The target is a bacterial glyoxalase, and the binder is a nanobody.

Target sequence: MKAIKLRPFIPSGEDYELAMRFFEELGFEKGYSDSGLSIFRSGEQEFFLQNYHNQEMQHNLMVELEVENLDDCWQQIDVIAKSGLYPIRAKEPMDYPWGKREVHLVDPAGVCWHISQTK

Starting nanobody: QVQLQESGGGLVQAGGSLRLSCAASGSISSFYLLGWYRQAPGKQRELVAVIIRGSAGYADSVKGRFTISRDNAKNTVYLQMDSLRPEDTAVYYCNADEMSPNGGDYWGQGTQVTVSS

Predicted complex (target, then binder):
Amino acid sequence: MKAIKLRPFIPSGEDYELAMRFFEELGFEKGYSDSGLSIFRSGEQEFFLQNYHNQEMQHNLMVELEVENLDDCWQQIDVIAKSGLYPIRAKEPMDYPWGKREVHLVDPAGVCWHISQTK
Amino acid sequence: QVQLQESGGGLVQAGGSLRLSCAASGSISSFYLLGWYRQAPGKQRELVAVIIRGSAGYADSVKGRFTISRDNAKNTVYLQMDSLRPEDTAVYYCNADEMSPNGGDYWGQGTQVTVSS
């Protein structure tokens, strides 16, 4: 098998519109979008935001997103978190044992994103 | 809501062993992250060992010498430190984090480990 693209389906939680605004503010570009599904892109990386709520799935899903400049991403994430507009939480950048510096971001659905940069 | 209390620190000769314990005042079984950090004088706090969803990871400086583990029945996290070196001298902190939108990042007060040559 020679894959061309891999795109996960990420649940929005209960408030699909709020989740869409969060990911746009975080810097993803929204492409195709309807009431049930939206495609978000950053560079060549894509995911589907699905209008779907399942607390068990949301609590157990983990996503890693490697970025070019983690400090720039952290500044943006910190501002968004401090705005109070979204039910999110972010843990400051730390060096982790697997050789990456990471920000851990809980999105509005409760999904944990490991925003990383190779050290 | 959860309080963490480290114990087991102290003075030990190089090559020796210590076992740190971190007792939680409540259940830790559902926590996303359980970890041990250390901070030597004049240095930044660094991650030593972590469990995320049951997967353990270690800083390169301690890999093969330190082991993180948990006992959910006792609500306790452990750091077994073997083959200790003077450069392991630091205050060791326990961290437990729920990683939820409404918080739940808990830290202990720290326990001193001093390794003499």

The site of interest spans several target strands, their neighboring loops, and a helical stretch at His59 and Asn60. Each chain is numbered sequentially, without an antibody numbering scheme.

The complexes here are models, and every binding outcome is a prediction drawn from them rather than a measurement. Each round mutates the reference, the best nanobody so far, and compares the result with it.

## Round 1: A59L and D105Q

The thing to know about A59L with D105Q is that the pair leaves predicted binding about the same. It enlarges a CDR2 side chain and removes a negative charge from CDR3. Neither the starting nanobody nor this variant docks in a reliable orientation, so there are no contacts to interpret. The starting sequence remains the reference.

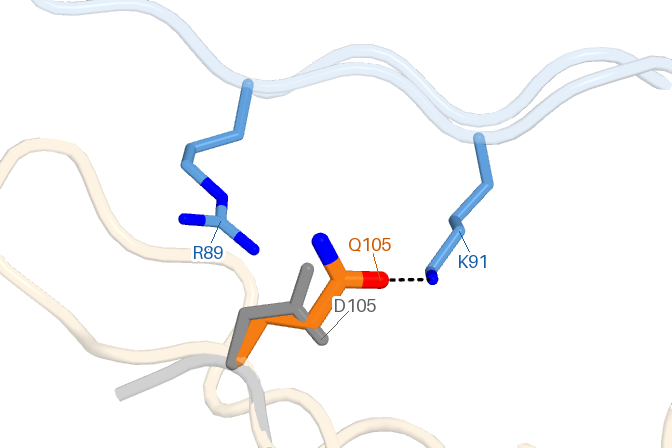
D105Q near the target's Arg89 and Lys91, with the old binder laid onto the new pose, the old side chain gray, the new one orange and target residues blue. In every panel, a dashed line is a polar contact in that particular model; a bond that most other predictions lack is treated as absent in the text.

## Round 2: G103R and D105Y

Flag on G103R with D105Y: a predicted affinity loss. CDR3 trades a flexible glycine and a small acid for two large side chains, becoming more positive. With the docking still uncertain, no contact explains the loss, and both mutations are dropped.

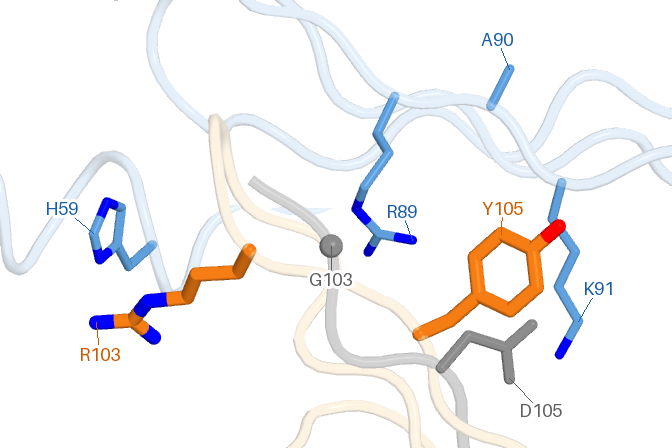
G103R and D105Y with the target's His59, Arg89, Ala90 and Lys91.

## Round 3: D97E and S100Q

If D97E and S100Q go ahead, the reference is expected to remain the better binder. Both lengthen polar CDR3 side chains without changing the charge. The model again cannot place the nanobody reliably, so the cause is unclear. Neither is kept.

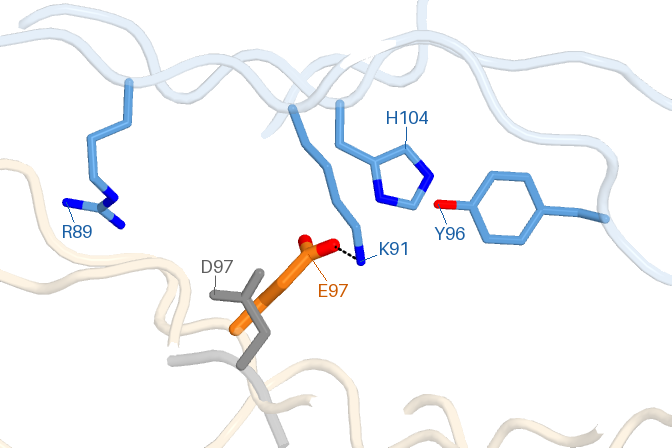
D97E with the target's Arg89, Lys91, Tyr96 and His104.

## Round 4: V50M and N95D

The thing to know about V50M with N95D is that the pair weakens the modelled interaction. A compact, branched CDR2 side chain becomes long and flexible, while CDR3 gains an acid. No dependable binding mode emerges to explain the result, and the reference stands.

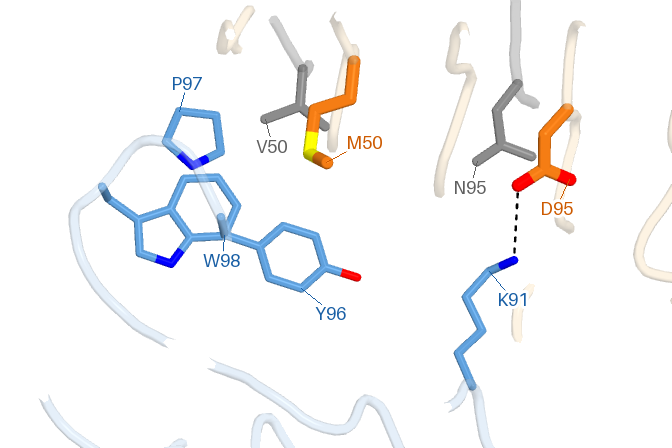
V50M and N95D with the target's Lys91, Tyr96, Pro97 and Trp98.

## Round 5: G103L

Flag on G103L: a predicted drop in affinity. Glycine allows backbone shapes that leucine disfavors, so the mutation may restrict CDR3. That is only an inference, since the complex remains ill-defined. The nanobody keeps Gly103.

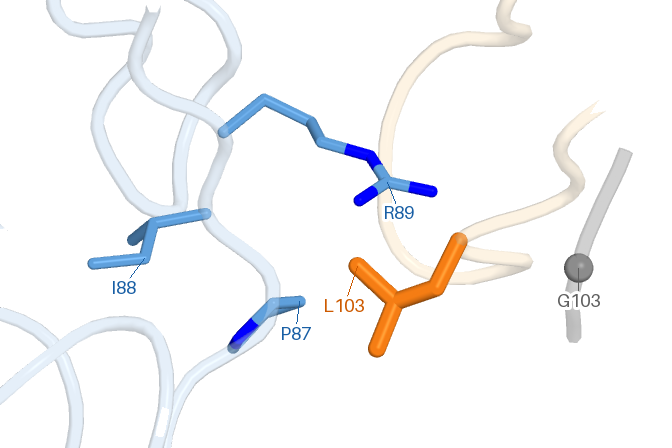
G103L near the target's Pro87, Ile88 and Arg89, with the old binder laid onto the new pose.

## Round 6: Y58N

If Y58N goes ahead, the reference is predicted to be outperformed. With a small amide replacing this CDR2 ring, the nanobody settles into a defined pose. Asn58 only grazes the target's Pro97, too little contact to explain the gain. Removing bulk may let the surrounding surface seat better. This variant becomes the reference.

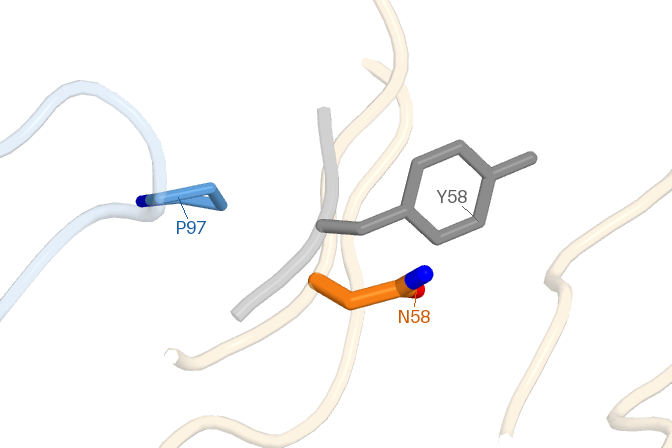
Y58N beside the target's Pro97.

## Round 7: G103H and D105Y

The thing to know about G103H with D105Y is that the pair greatly weakens the predicted interaction. In the reference, the nanobody's Gly103 makes a backbone hydrogen bond to the target's Arg89, and its Asp105 forms a salt bridge with the target's Lys91. After mutation, the pose is no longer reliable. Tyrosine cannot replace that charge pairing, and histidine may crowd the loop, but their effects cannot be separated. Both are discarded.

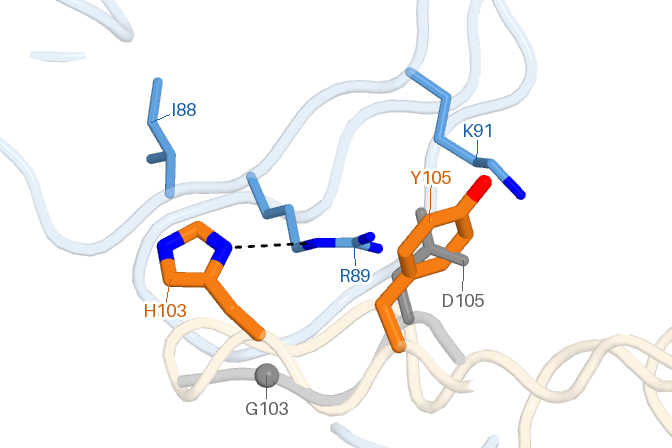
G103H and D105Y with the target's Ile88, Arg89 and Lys91.

## Round 8: S100L and G103A

Flag on S100L with G103A: essentially no change in predicted affinity. In CDR3, Ser100 had a backbone hydrogen bond to the target's Arg89, whereas Leu100 rests against the target's His59. Ala103 retains the glycine's backbone bond to Arg89. Elsewhere, the nanobody's Arg53 gains a hydrogen bond to the target's Asn60. These exchanges may roughly cancel, and the reference is unchanged.

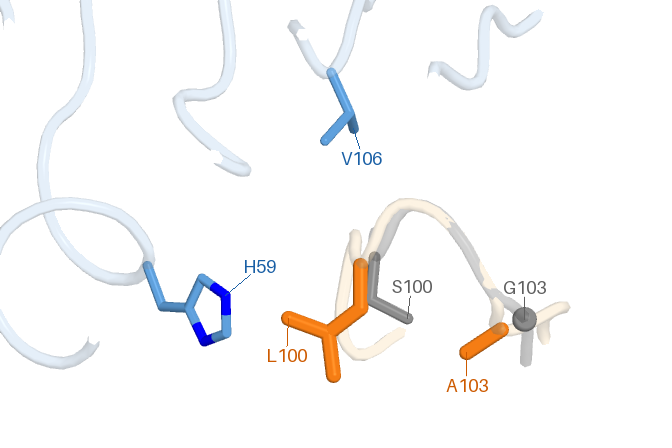
S100L and G103A with the target's His59 and Val106.

## Round 9: L33I and G103N

If L33I and G103N go ahead, the reference is expected to be roughly matched. In CDR1, Leu33 brushes the target's Lys91, Tyr96 and His104, while Ile33 brushes only Lys91 and His104. Asn103 preserves the backbone bond to the target's Arg89, which needs no particular side chain.

Elsewhere, the nanobody's Leu47 gains contact with the target's Met94, and its Pro101 exchanges the target's Gly110 for Ile88. The shuffle brings no clear benefit and is not kept.

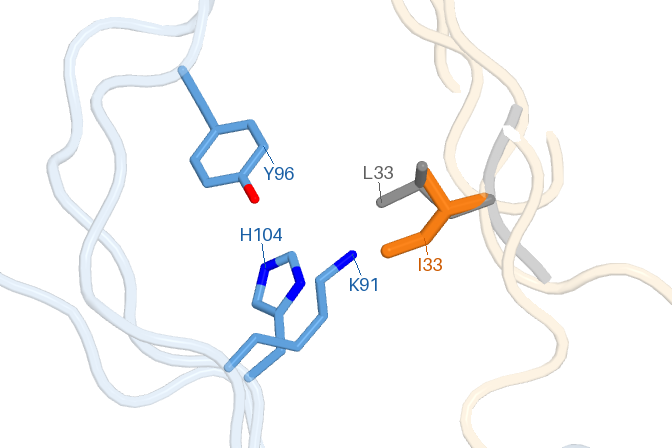
L33I with the target's Lys91, Tyr96 and His104.

## Round 10: P101Y

The thing to know about P101Y is that it strengthens the predicted interaction. The nanobody's Pro101 lies against the target's Pro87, Val106 and Gly110, whereas Tyr101 lies against Pro87 and Ile88. A broad aromatic ring plausibly covers this nonpolar loop surface better, and removing proline may also relax CDR3. Tyr101 joins Asn58 in the reference.

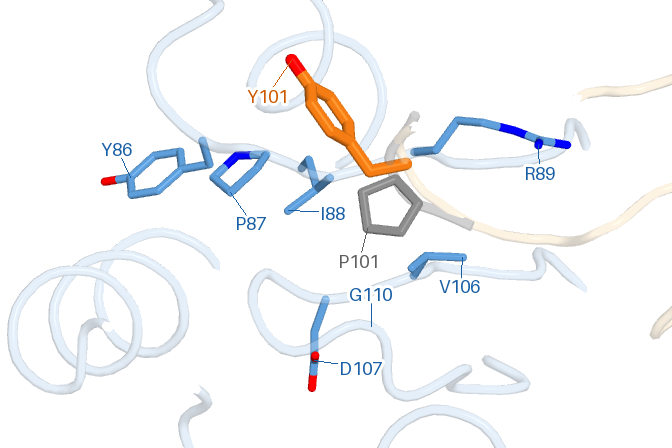
P101Y with nearby target residues, including Pro87, Ile88, Val106 and Gly110.

## Round 11: R53S

Flag on R53S: a large predicted affinity loss. Arg53 in CDR2 donates a hydrogen bond to the backbone of the target's His59 and leans on its Met62. Serine keeps the Met62 contact but loses the bond, probably because it lacks the reach. The arginine stays.

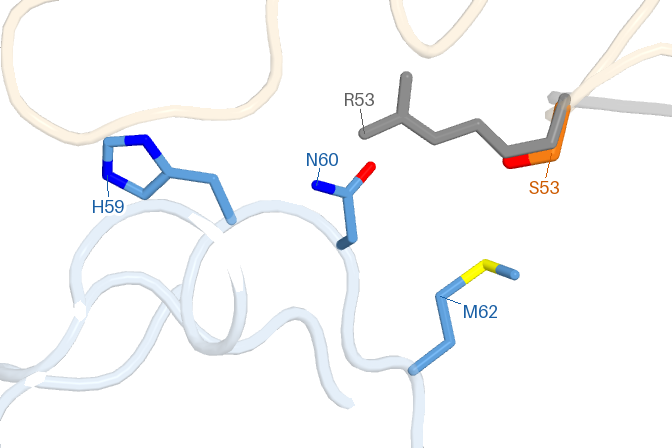
R53S with the target's His59, Asn60 and Met62.

## Round 12: V50F

If V50F goes ahead, the reference is predicted to be the better binder by far. Val50 in CDR2 nestles against the target's Pro97 and Trp98, but with phenylalanine the model cannot settle on a pose. Both side chains are hydrophobic, so size or shape is the likely problem: the ring may not fit where valine does. Val50 is retained.

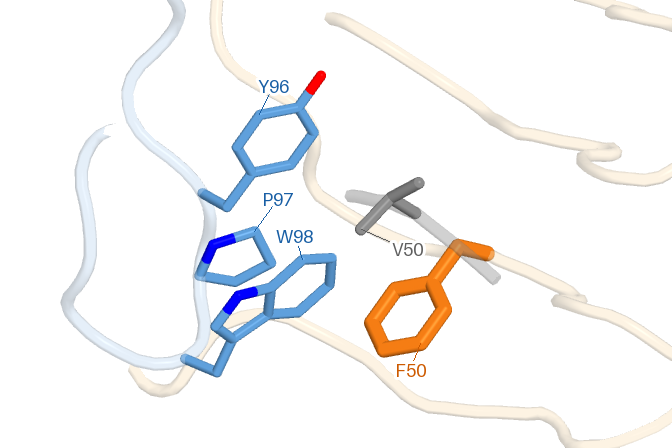
V50F with the target's Tyr96, Pro97 and Trp98.

## Round 13: S30N and N58Y

The thing to know about S30N with N58Y is that the pair weakens predicted binding. Position 30 in CDR1 has no consistent target contact as either residue, and the restored Tyr58 skims the target's Pro97 just as asparagine does. Farther away, the nanobody's Ser100 loses its backbone bond to the target's Arg89. The effect may be indirect, and this pair alone cannot show which mutation is responsible. Neither is kept.

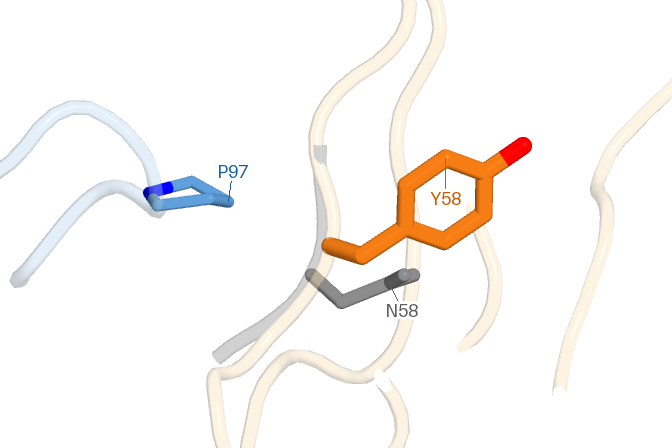
N58Y next to the target's Pro97.

## Round 14: S100R and D105E

Flag on S100R with D105E: a predicted affinity gain. The nanobody's Arg100 gives up serine's backbone bond to the target's Arg89 and lies against the target's His59. Its Glu105 forms salt bridges with both Arg89 and Lys91, where aspartate reached only Lys91. Glutamate's extra methylene plausibly lets one acid serve two positive partners, though neither mutation is tested alone. Both enter the reference.

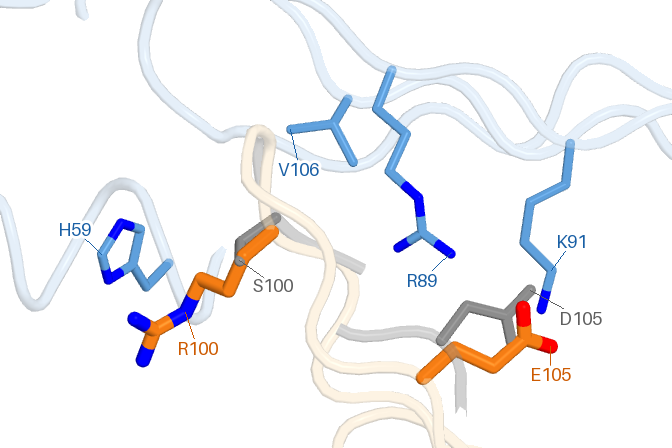
S100R and D105E with the target's His59, Arg89, Lys91 and Val106.

## Round 15: N58Y

If N58Y goes ahead on its own, the reference is expected to remain the stronger binder. Either side chain makes only glancing contact with the target's Pro97, so contacts do not explain the difference. Still, this isolated reversal agrees with round 6: the predictions prefer asparagine to tyrosine here. Asn58 stays.

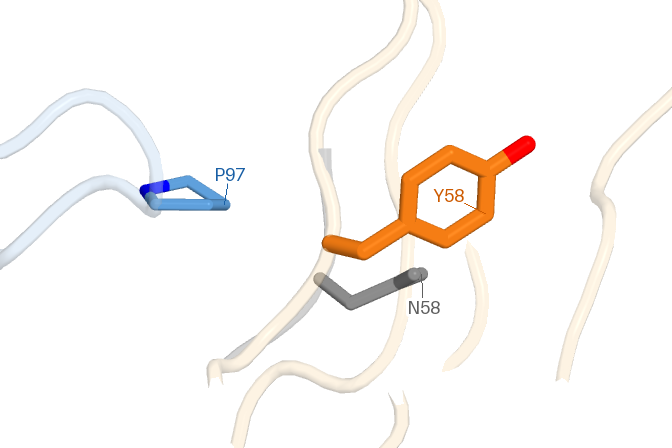
N58Y alongside the target's Pro97.

## Round 16: L33E and N58D

The thing to know about L33E with N58D is that the pair strengthens the modelled interaction. The nanobody's Leu33 has no persistent target contact in the reference, whereas Glu33 forms a salt bridge with the target's Lys91. Asp58, like asparagine, only grazes the target's Pro97.

Elsewhere, the nanobody's Ser55 meets the target's Trp98, and its Asp60 forms a salt bridge with the target's Lys119. Better charge pairing is a plausible explanation, but the credit belongs to the two mutations together. Both are carried forward.

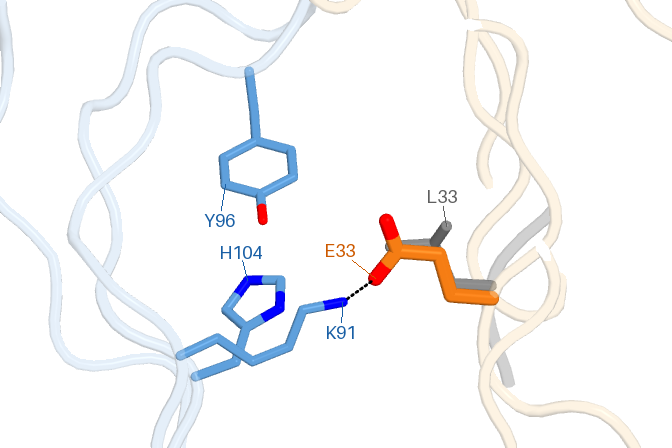
L33E with the target's Lys91, Tyr96 and His104.

## Round 17: R53I and D58E

Flag on R53I with D58E: a steep fall in predicted affinity. The nanobody's Arg53 now hydrogen-bonds to both the target's His59 backbone and its Asn60. Isoleucine keeps only the nonpolar contact with the target's Met62. Glu58 stays marginal at the target's Pro97, and the newly gained contacts of the nanobody's Ser55 and Asp60 disappear. Round 11 makes the missing arginine the likelier cause, although Glu58 may contribute. The reference stands.

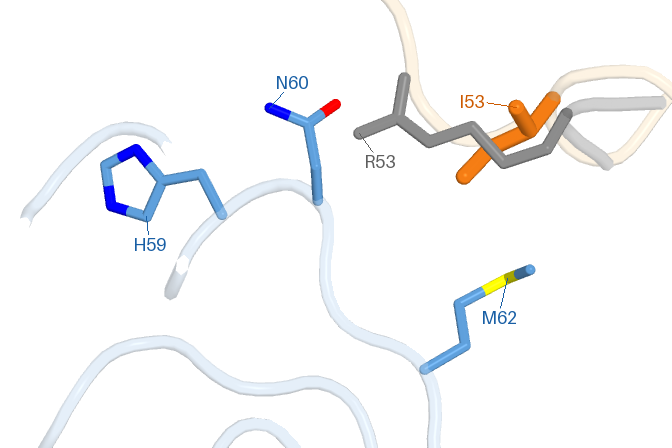
R53I with the target's His59, Asn60 and Met62.

## Round 18: Y32F and R53N

If Y32F and R53N go ahead, the reference is predicted to stay the better binder. Tyr32 in CDR1 sits against the target's Met62, Cys112 and His114, and hydrogen-bonds to His114. Phenylalanine, lacking the hydroxyl, retains only Met62 and Cys112. The nanobody's Asn53 loses both of arginine's hydrogen bonds and merely brushes the target's Asn60 and Met62.

The nanobody's Glu33 gains a hydrogen bond to the target's His104, but its Ser55 leaves the target's Trp98. Either mutation could account for the loss, and both are dropped.

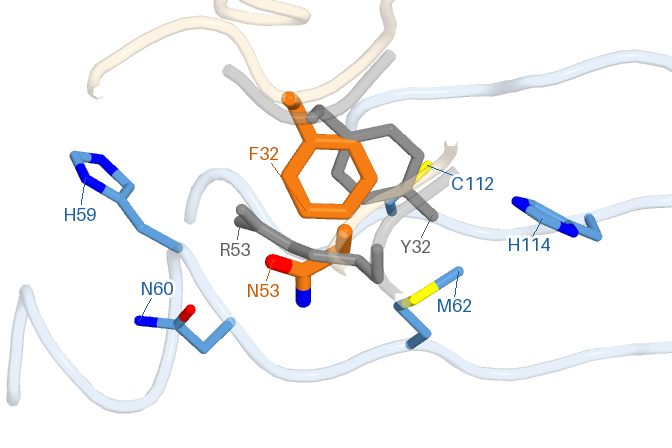
Y32F and R53N with the target's His59, Asn60, Met62, Cys112 and His114.

## What this target wants

The best design overall comes from round 16 and carries L33E, Y58D, S100R, P101Y and D105E relative to the start. It is predicted to bind far better than the starting nanobody, with a confidently modelled interface.

Final nanobody: QVQLQESGGGLVQAGGSLRLSCAASGSISSFYELGWYRQAPGKQRELVAVIIRGSAGDADSVKGRFTISRDNAKNTVYLQMDSLRPEDTAVYYCNADEMRYNGGEYWGQGTQVTVSS

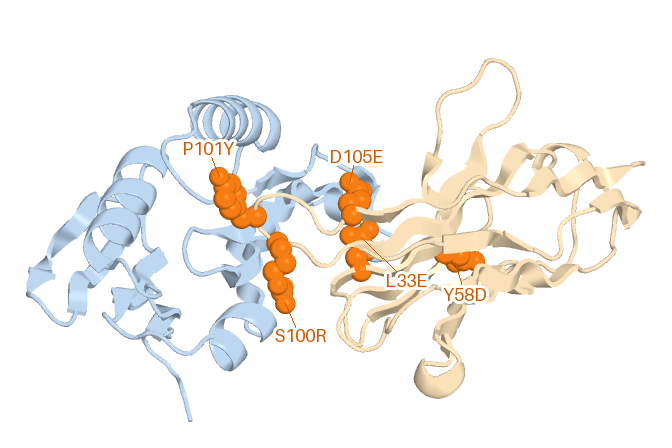
The whole final complex, with the target pale blue, the binder pale orange and side chains that differ from the start as orange spheres.

The predictions favor acids facing the target's positive residues. The nanobody's Asp97 and Glu105 each pair with the target's Arg89 and Lys91, its Glu33 with Lys91, and its framework Asp60 with Lys119.

They also favor well-fitted nonpolar contacts. The nanobody's Tyr101 covers the target's Pro87 and Ile88, and its compact Val50 meets the target's Pro97 and Trp98. The nanobody's Tyr37, Leu47, Ile52 and Met99, never mutated here, extend this surface across the target's Met94, Tyr96, Trp98 and Val106.

Near the target's His59, Asn60 and Met62, the models prefer a long hydrogen-bond donor at nanobody position 53, where every variant without arginine fares worse. The nanobody's Arg100 also bonds to His59, and its Tyr32 offers a ring and a hydroxyl to the target's His114.

The predictions argue against replacing the nanobody's Arg53, putting a bulky ring at position 50, or restoring tyrosine at 58, where a small polar residue does better. They also disfavor large residues at 103 and tyrosine at 105, although that tyrosine is only tested alongside a mutation at 103.